The target is a DUF4222 domain-containing protein from the Klebsiella/Raoultella group.

Target sequence: MFKLIQRGQVYADSHGWPVLIHSSDDKTVRYWRQGRINTASMDRFQNDFEPLSREEAHQIRAELEQSEHIKKLRAQRAA

Starting antibody Fv, numbered sequentially along each chain: VH: QITLKESGPTLVKPTQTLTLTCTFSGFSLSNINIGLSWIRQPPGKALEWLASIMGYGRKYYNPSLKSRLTVTKDTSKNQVVLTMTNMDPVDTATYYCARTDIDSHTYWGQGTLVTVSS VL: DIQMTQSPSSLSTSVGDRVTITCRASQDIRKDLAWYQQKPGKAPKLLIYDASKLFSGVASRFSGSGSGTDFTFTISSLQPEDVATYFCQQTRRRPWTFGQGTKLEIK

The two are predicted to dock like this:
């Protein structure tokens, strides 16, 4: 059965790089990759991306969230 | 300054196990967006990707060689180790380690020639 | 496995000439293609990634284009230091495969 693609889940892209799900709808998936928002069609996402295990995702999610926070702080100071 | 260097035996006998170590500096595999790959090049032939290990721990192997390959890392020592079992003369090649990130294989070691003699 | 076929296998031209090398994938790889330079006795060096993006520190005379299955690598004005073998690699599907290479020489 298909699982819902939800904010905060971690997947590997087709190259093996971790991505953090930002949001999805019935047509597209938006995700963070190396600090940038990317968009994939649902078809491409389902064919090219694979979910990480709970253990892998836990460690990666913490690092990705920390990096995003630091970038927001730097962007606010530059403005 | 990013550098990588392969080390290990330069001669092995058929059926023996090859163990190669990549020692690198200027980056860390604690960065989840960096990985390390092993690639080989037989004399006069095309490069062949063997294995990759990602900073977050996932490992990927060339399916044609998967039963013979193991890749591991020691993040604190800045080392990645490749083990290849049951060596054969056709495995004679220069073996490279390369940093791998979203840009592909961005930095390479100088390579080490491994000769498998019968 | 995705096969990568380069042409020509070798090429001999003069300094200042425009050089064109092509790479064809057996399946659609979108833009997941890199170009490398390997000088005799040396490790490969990344030049182009994502089919057309110049890697940091690489001279602007190098360029790449294409998507899908047909890709082109160009040196706009050949320099003496460009004597090398050039090859492509696809990173769309594992195993990540390389072209057989194009040996570039200067007359």
């Amino acid at each position: 059965m298909f699982k819902l693609i939800q904010r905060g889940q971690v997947y590997a892209d087709s190259h093996g790089w971790p991505v953090l799900i930002h949001s999805s709808d019935d047509k597209t998936v938006r995700y963070w990759r190396q600090g940038r928002i990317n968009t994939a069609s649902m078809d491409r996402f389902q064919n090219d991306f694979e979910p990480l295990s709970r253990e892998e995702a836990h460690q990666i999610r913490a690092e990705l969230e920390q990096s995003e926070h630091i970038k927001k702080l730097r962007a606010q100071r530059a403005a | 300054q990013i550098t990588l260097k392969e080390s290990g035996p330069t001669l092995v006998k058929p059926t023996q196990t090859l163990t190669l170590t990549c020692t690198f500096s200027g980056f860390s595999l604690s960065n989840i967006n960096i990985g390390l790959s092993w690639i080989r090049q037989p004399p006069g032939k095309a490069l062949e990707w063997l294995a990759s290990i990602m900073g977050y721990g996932r490992k990927y192997y060339n399916p044609s060689l998967k039963s013979r390959l193991t890749v591991t890392k020691d993040t604190s020592k800045n080392q990645v180790v490749l083990t290849m079992t049951n060596m054969d003369p056709v495995d004679t090649a220069t073996y490279y380690c390369a940093r791998t990130d979203i840009d592909s294989h961005t930095y390479w070691g100088q390579g080490t020639l491994v000769t498998v003699s019968s | 496995d995705i096969q990568m076929t380069q042409s020509p296998s070798s090429l001999s031209t003069s300094v200042g000439d425009r050089v064109t090398i092509t790479c064809r994938a057996s399946q659609d790889i979108r833009k997941d293609l890199a170009w490398y330079q390997q000088k005799p006795g040396k490790a490969p060096k990344l030049l182009i990634y994502d089919a057309s993006k110049l890697f940091s520190g690489v001279a602007s005379r190098f360029s790449g284009s294409g998507s899908g299955t047909d890709f082109t690598f160009t040196i706009s004005s050949l320099q003496p230091e460009d004597v090398a073998t050039y090859f492509c690699q696809q990173t769309r599907r594992r195993p990540w495969t390389f072209g057989q290479g194009t040996k570039l020489e200067i007359k």

Every structure here is predicted, and every outcome is computed rather than measured.

What does light T91I do, where threonine hydrogen-bonds through its backbone to target His15? The candidate scores level with the start and is set aside. Isoleucine keeps the bond, which needs no particular side chain, and its added packing on His15 apparently counts for little.

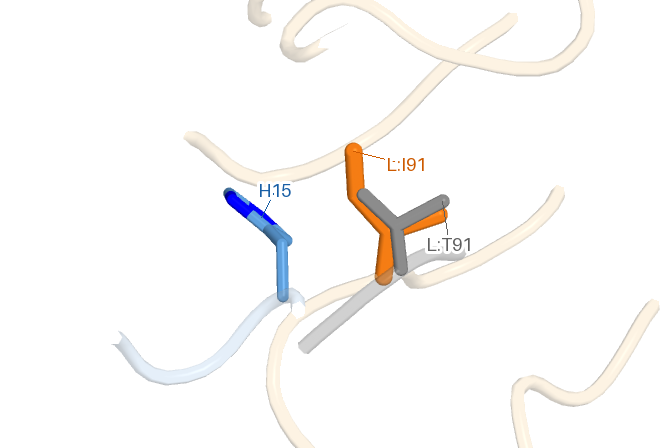
Light T91I beside target His15, with the old side chain gray, the new one orange and the target blue. Here and below, any dashes link polar atoms that lie close in one sampled model; some don't hold up in repeat predictions, and the text doesn't count them.

What if light T91I comes with heavy N33W+I102E? Heavy Asn33 rests against target Gln34, while heavy Ile102 has no lasting partner. The modelled interface improves, making this the running best. Trp33 spreads across target Pro18, Gln34 and Leu64, and Glu102 forms a salt bridge with target Arg33 and a hydrogen bond to Gln34. Broader packing, charge pairing or both may be responsible.

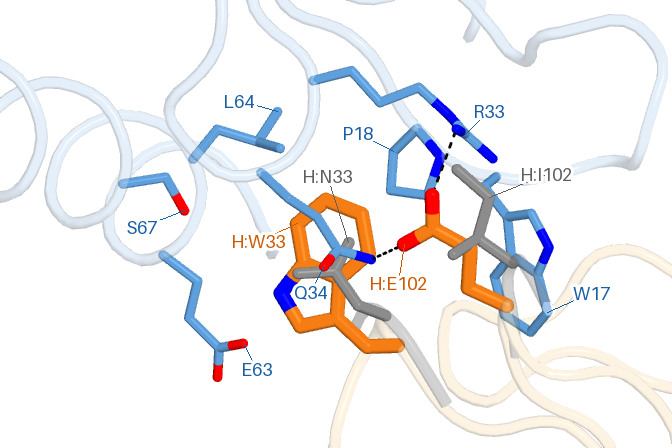
Heavy N33W+I102E among target Pro18, Arg33, Gln34 and Leu64.

How does heavy Y60F affect a ring lying against target Gly16? Predicted binding is essentially unchanged, and tyrosine stays. Phenylalanine makes the same contact, suggesting that the hydroxyl contributes little.

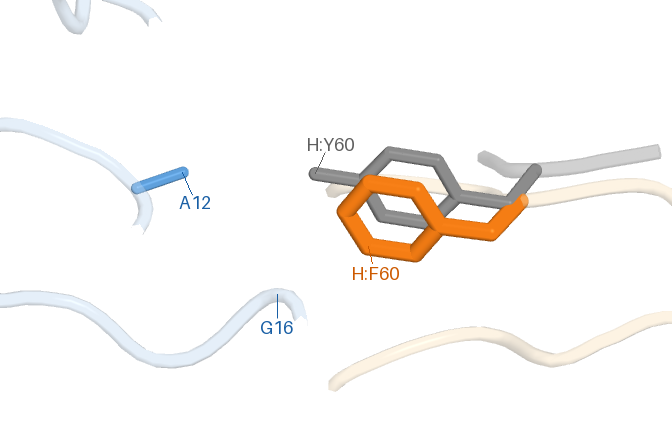
Heavy Y60F near target Ala12 and Gly16.

What follows from heavy I34F+M54A+D101L? Met54 covers target Gly16 and Trp17, while the other two only graze Trp17. The candidate scores far below the running best. It cannot be placed reliably on the target, so no contacts show which substitution is responsible.

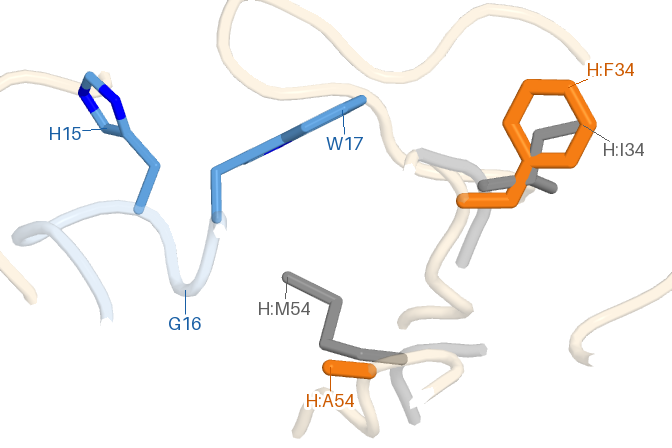
Heavy I34F+M54A near target His15, Gly16 and Trp17.

How does heavy W33D+T100F+E102I fare? Trp33 touches target Pro18, Gln34 and Leu64, Thr100 brushes target Trp17, and Glu102 bonds to target Arg33 and Gln34. The score is about even, and the running best stands. Asp33 keeps only Gln34 and Ile102 loses both bonds, but Phe100 and heavy Asp103 now engage target His15 and Trp17. Those gains may offset the losses.

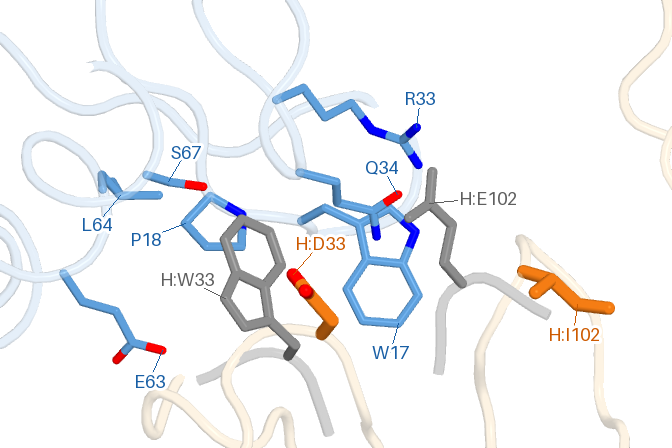
Heavy W33D+E102I with target Trp17, Pro18, Arg33 and Gln34.

What about heavy R58N+E102L with light R94T? Arg58 forms salt bridges with target Glu50 and Glu56, Glu102 pairs with target Arg33, and Arg94 hydrogen-bonds to the backbone of target Ser14. The set is predicted to impair binding. Asn58 barely reaches the target, and Leu102 and Thr94 find no steady partner. The lost polar bonds probably outweigh new contacts at target Gly16 and Trp17.

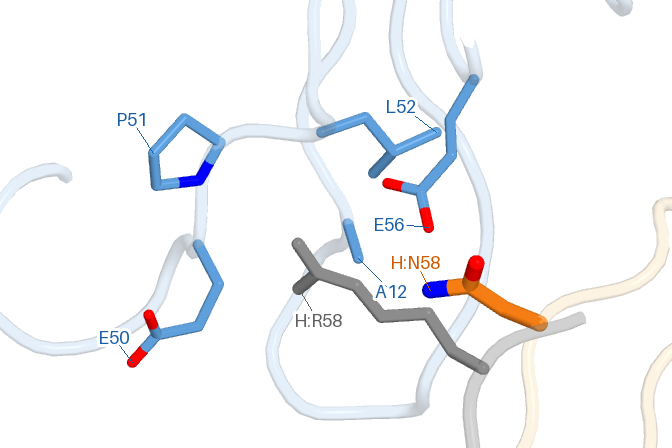
Heavy R58N near target Glu50, Leu52 and Glu56.

What happens with heavy W33N+R58D and light R30D? Trp33 lies over target Pro18, Gln34 and Leu64, Arg58 pairs with target Glu50 and Glu56, and Arg30 sits near the like-charged target Arg44. The candidate is far inferior by the score. No trustworthy pose emerges, though repulsion between Asp58 and the glutamates is a plausible contributor.

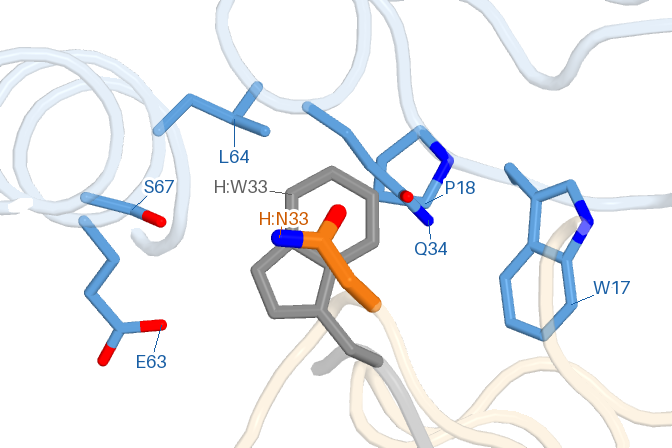
Heavy W33N beside target Pro18, Gln34 and Leu64.

What comes of heavy Y56N alone? Tyrosine hydrogen-bonds to the backbone of target Gly16 and nestles among Gly16, Pro18, Leu52 and Ile60. The substitution is predicted to destabilize the complex severely. The resulting pose is uncertain, but asparagine is probably too short and polar for this largely hydrophobic patch.

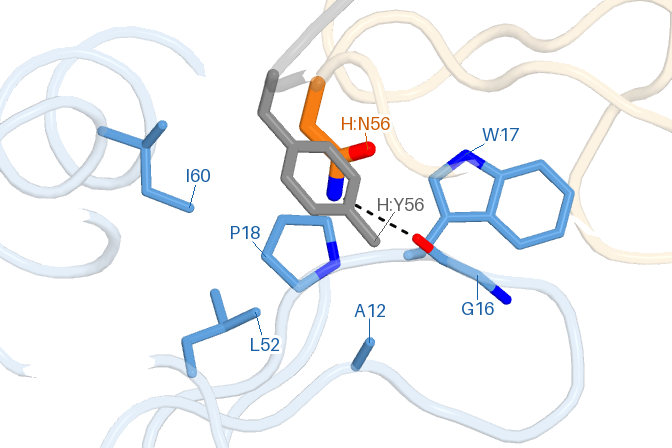
Heavy Y56N among target Gly16, Pro18, Leu52 and Ile60.

Where does heavy W33Y+R58M+Y60F land? The old residues contact, respectively, the target's Pro18 region, its Glu50 and Glu56, and its Gly16. The candidate roughly ties with the running best and is not kept. Tyr33 reaches target Glu68 and Lys71, Met58 leans on target Ala12 and Leu52, and Phe60 adds target Ala12 and Glu50. Heavy Glu102 switches from target Arg33 to Lys71. These contacts may compensate for the arginine's salt bridges.

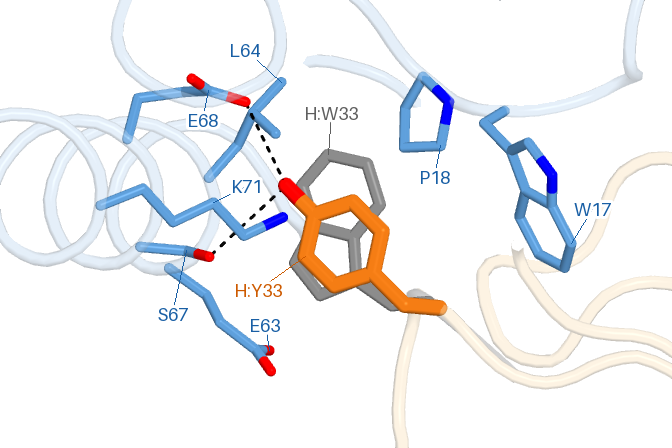
Heavy W33Y near target Pro18, Glu68 and Lys71.

How do heavy W33G+E102I and light R94K perform together? Trp33 covers target Pro18, Gln34 and Leu64, Glu102 bonds to target Arg33 and Gln34, and Arg94 to target Ser14. The result scores far below the running best, with no dependable pose. Since Ile102 was tolerated alongside Asp33 and Phe100, the absence of that ring or glycine's flexibility may matter, though Lys94 cannot be excluded.

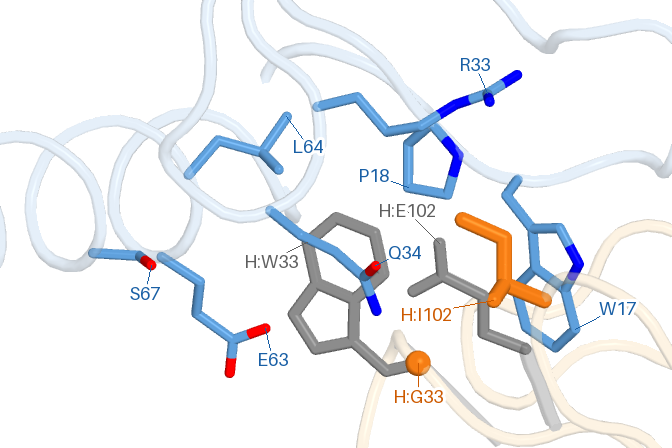
Heavy W33G+E102I with target Pro18, Arg33, Gln34 and Leu64.

What does light R92Y do, where arginine only skims target Ser14 and Asp48? It is predicted to improve binding and joins the running best. Tyr92 lies against target Arg44 and hydrogen-bonds to it through its own backbone, while light Asp32 gains a salt bridge to Arg44. A neutral ring probably suits this positive neighbor better than another positive charge.

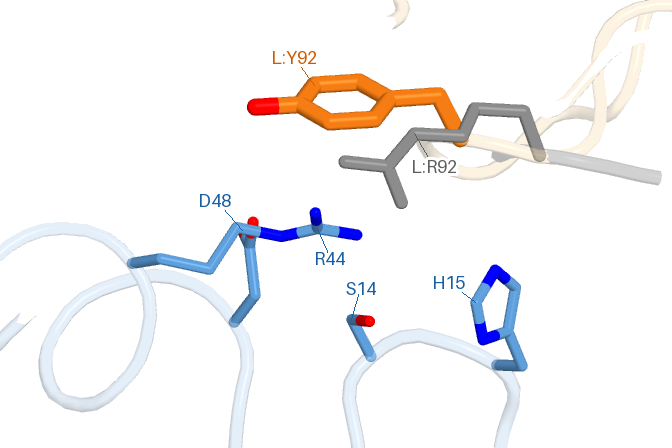
Light R92Y beside target Ser14, Arg44 and Asp48.

What results from heavy I34R with light D32S+Y92P? Ile34 grazes target Trp17, Asp32 bonds to target His15 and Arg44, and Tyr92 rests on Arg44. The modelled interface deteriorates. Arg34 remains marginal, Ser32 loses both bonds, and Pro92 only brushes target Ser14 and His15. Losing those light-chain contacts is the likely cost, despite gains elsewhere.

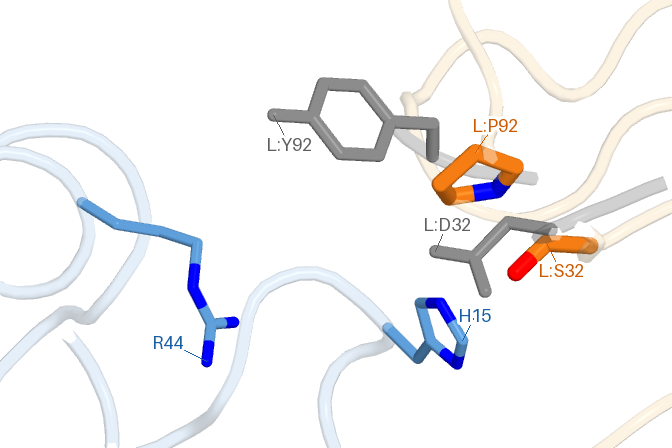
Light D32S+Y92P near target His15 and Arg44.

How does heavy W33H+R58T+Y60N compare? Trp33 spans target Pro18, Arg33, Gln34 and Leu64, Arg58 bonds to target Glu50, Glu56 and the Pro51 backbone, and Tyr60 meets target Gly16. By the score, it is greatly inferior. All three replacements make only glancing contact, suggesting that the smaller side chains together leave too much surface uncovered.

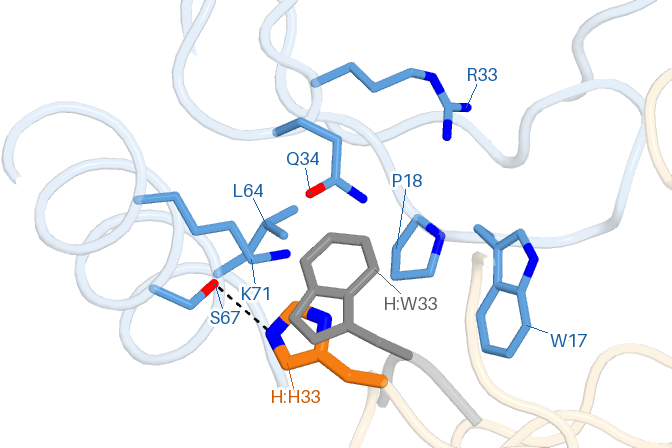
Heavy W33H with target Trp17, Pro18, Ser67 and Lys71.

What about heavy T100Y, where threonine scarcely reaches target Trp17? The candidate scores above the running best and replaces it. Tyr100 packs against Trp17 and hydrogen-bonds to the backbone of target His15. Heavy Trp33 and Asp103 also engage Trp17, although heavy Glu102 loses its bridge to target Arg33. The ring seems to fill unused space, as Phe100 may have done earlier.

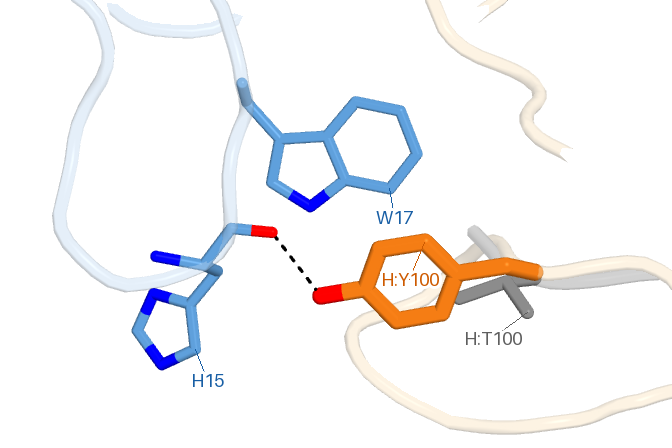
Heavy T100Y beside target His15 and Trp17.

What follows heavy W33Y with light I91Y+Y92K? Trp33 now touches target Trp17, Pro18, Arg33, Gln34 and Leu64, Ile91 holds target His15, and Tyr92 only grazes target Ser14 and Arg44. The combination is predicted to destabilize the complex. Tyr91 keeps His15 and Lys92 pairs with target Asp48, but Tyr33 retains only Pro18 and Gln34, and heavy Tyr56 and Asp103 let go of Trp17. Thinner coverage of Trp17 may explain the decline.

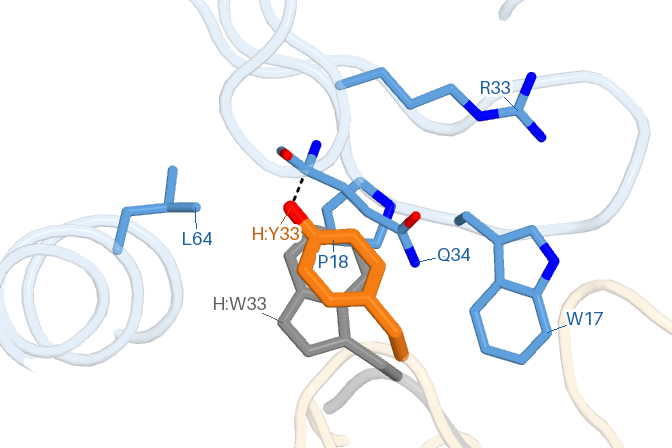
Heavy W33Y among target Trp17, Pro18, Arg33, Gln34 and Leu64.

How does heavy D103W fare? Aspartate touches target His15, hydrogen-bonds to Trp17 and forms a salt bridge with Arg33. The modelled interface deteriorates. Tryptophan makes no sustained contact, so this site appears to favor a small, charged acceptor over bulk.

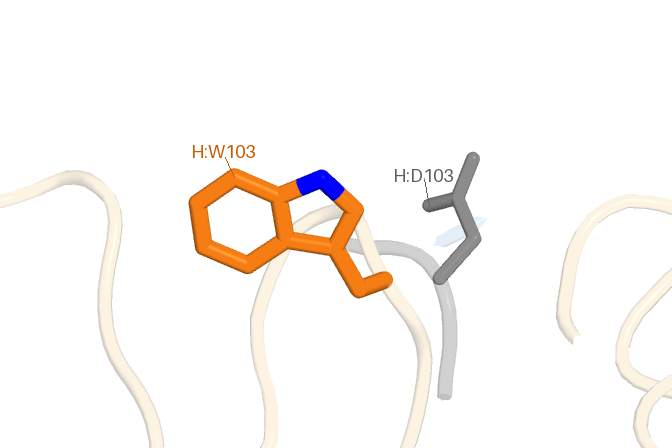
Heavy D103W, with the old binder overlaid on the new pose.

What does heavy M54V do, where methionine rests on target Trp17? It scores below the running best. Valine barely reaches target Gly16 and Trp17, and heavy Trp33, heavy Tyr56 and light Ile91 each lose some packing. A short, branched side chain probably lacks methionine's reach and flexibility.

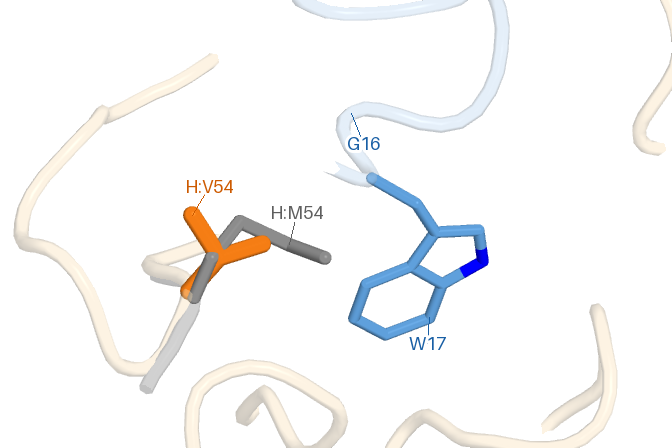
Heavy M54V beside target Gly16 and Trp17.

What comes of heavy R58Y+Y60R with light R94H? Arg58 bonds to target Glu50, Glu56 and Pro51, Tyr60 covers target Gly16, and Arg94 bonds to target Ser14. These substitutions are predicted to impair binding. Tyr58 packs around target Ala12 and Gly16, and both it and Arg60 bond to Glu50, but neither engages Glu56, and His94 merely brushes Ser14. The relocated charge seems an incomplete replacement.

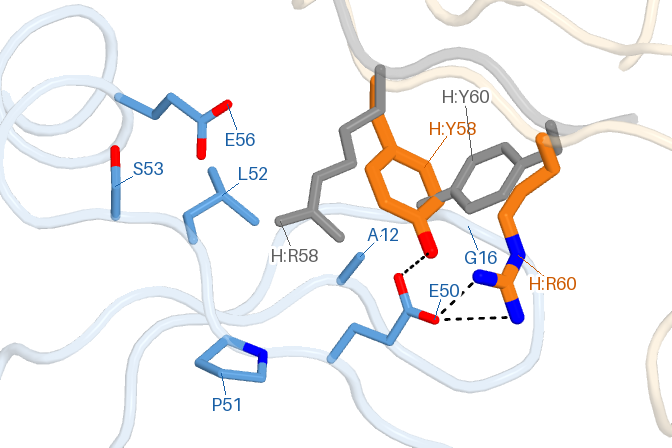
Heavy R58Y+Y60R near target Ala12, Gly16, Glu50 and Glu56.

The best design overall carries heavy N33W+T100Y+I102E and light T91I+R92Y. It scores far above the start, and its interface is predicted with moderate confidence.

Final sequence: VH: QITLKESGPTLVKPTQTLTLTCTFSGFSLSNIWIGLSWIRQPPGKALEWLASIMGYGRKYYNPSLKSRLTVTKDTSKNQVVLTMTNMDPVDTATYYCARYDEDSHTYWGQGTLVTVSS VL: DIQMTQSPSSLSTSVGDRVTITCRASQDIRKDLAWYQQKPGKAPKLLIYDASKLFSGVASRFSGSGSGTDFTFTISSLQPEDVATYFCQQIYRRPWTFGQGTKLEIK

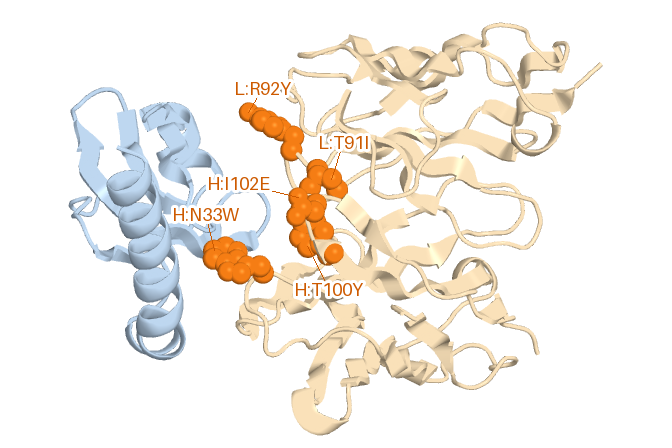
The final complex, with the target pale blue, the binder pale orange and side chains that differ from the start as orange spheres.

The predictions favor a binder that surrounds the target stretch from His15 to Pro18. On the heavy chain, that means tyrosines at 56 and 100 for packing and backbone hydrogen bonds, a long, flexible methionine at 54, and a small, acidic aspartate at 103, each supported by a single substitution. Heavy Trp33 adds broad coverage, though it was only varied in combinations. Light Asp32, Ile91 and Trp96 gather around target His15.

At the edges, the models favor matched charges: heavy Arg58 facing target Glu50 and Glu56, and light Arg93 facing target Asp48. Methionine at heavy 58 was tolerated in one combination. Near target Arg44, tyrosine is preferred to arginine at light 92, although its contact is faint in the final model. The predictions argue against shortening heavy 54 or 56, putting bulk at heavy 103, and removing several rings or salt bridges without supplying other contacts.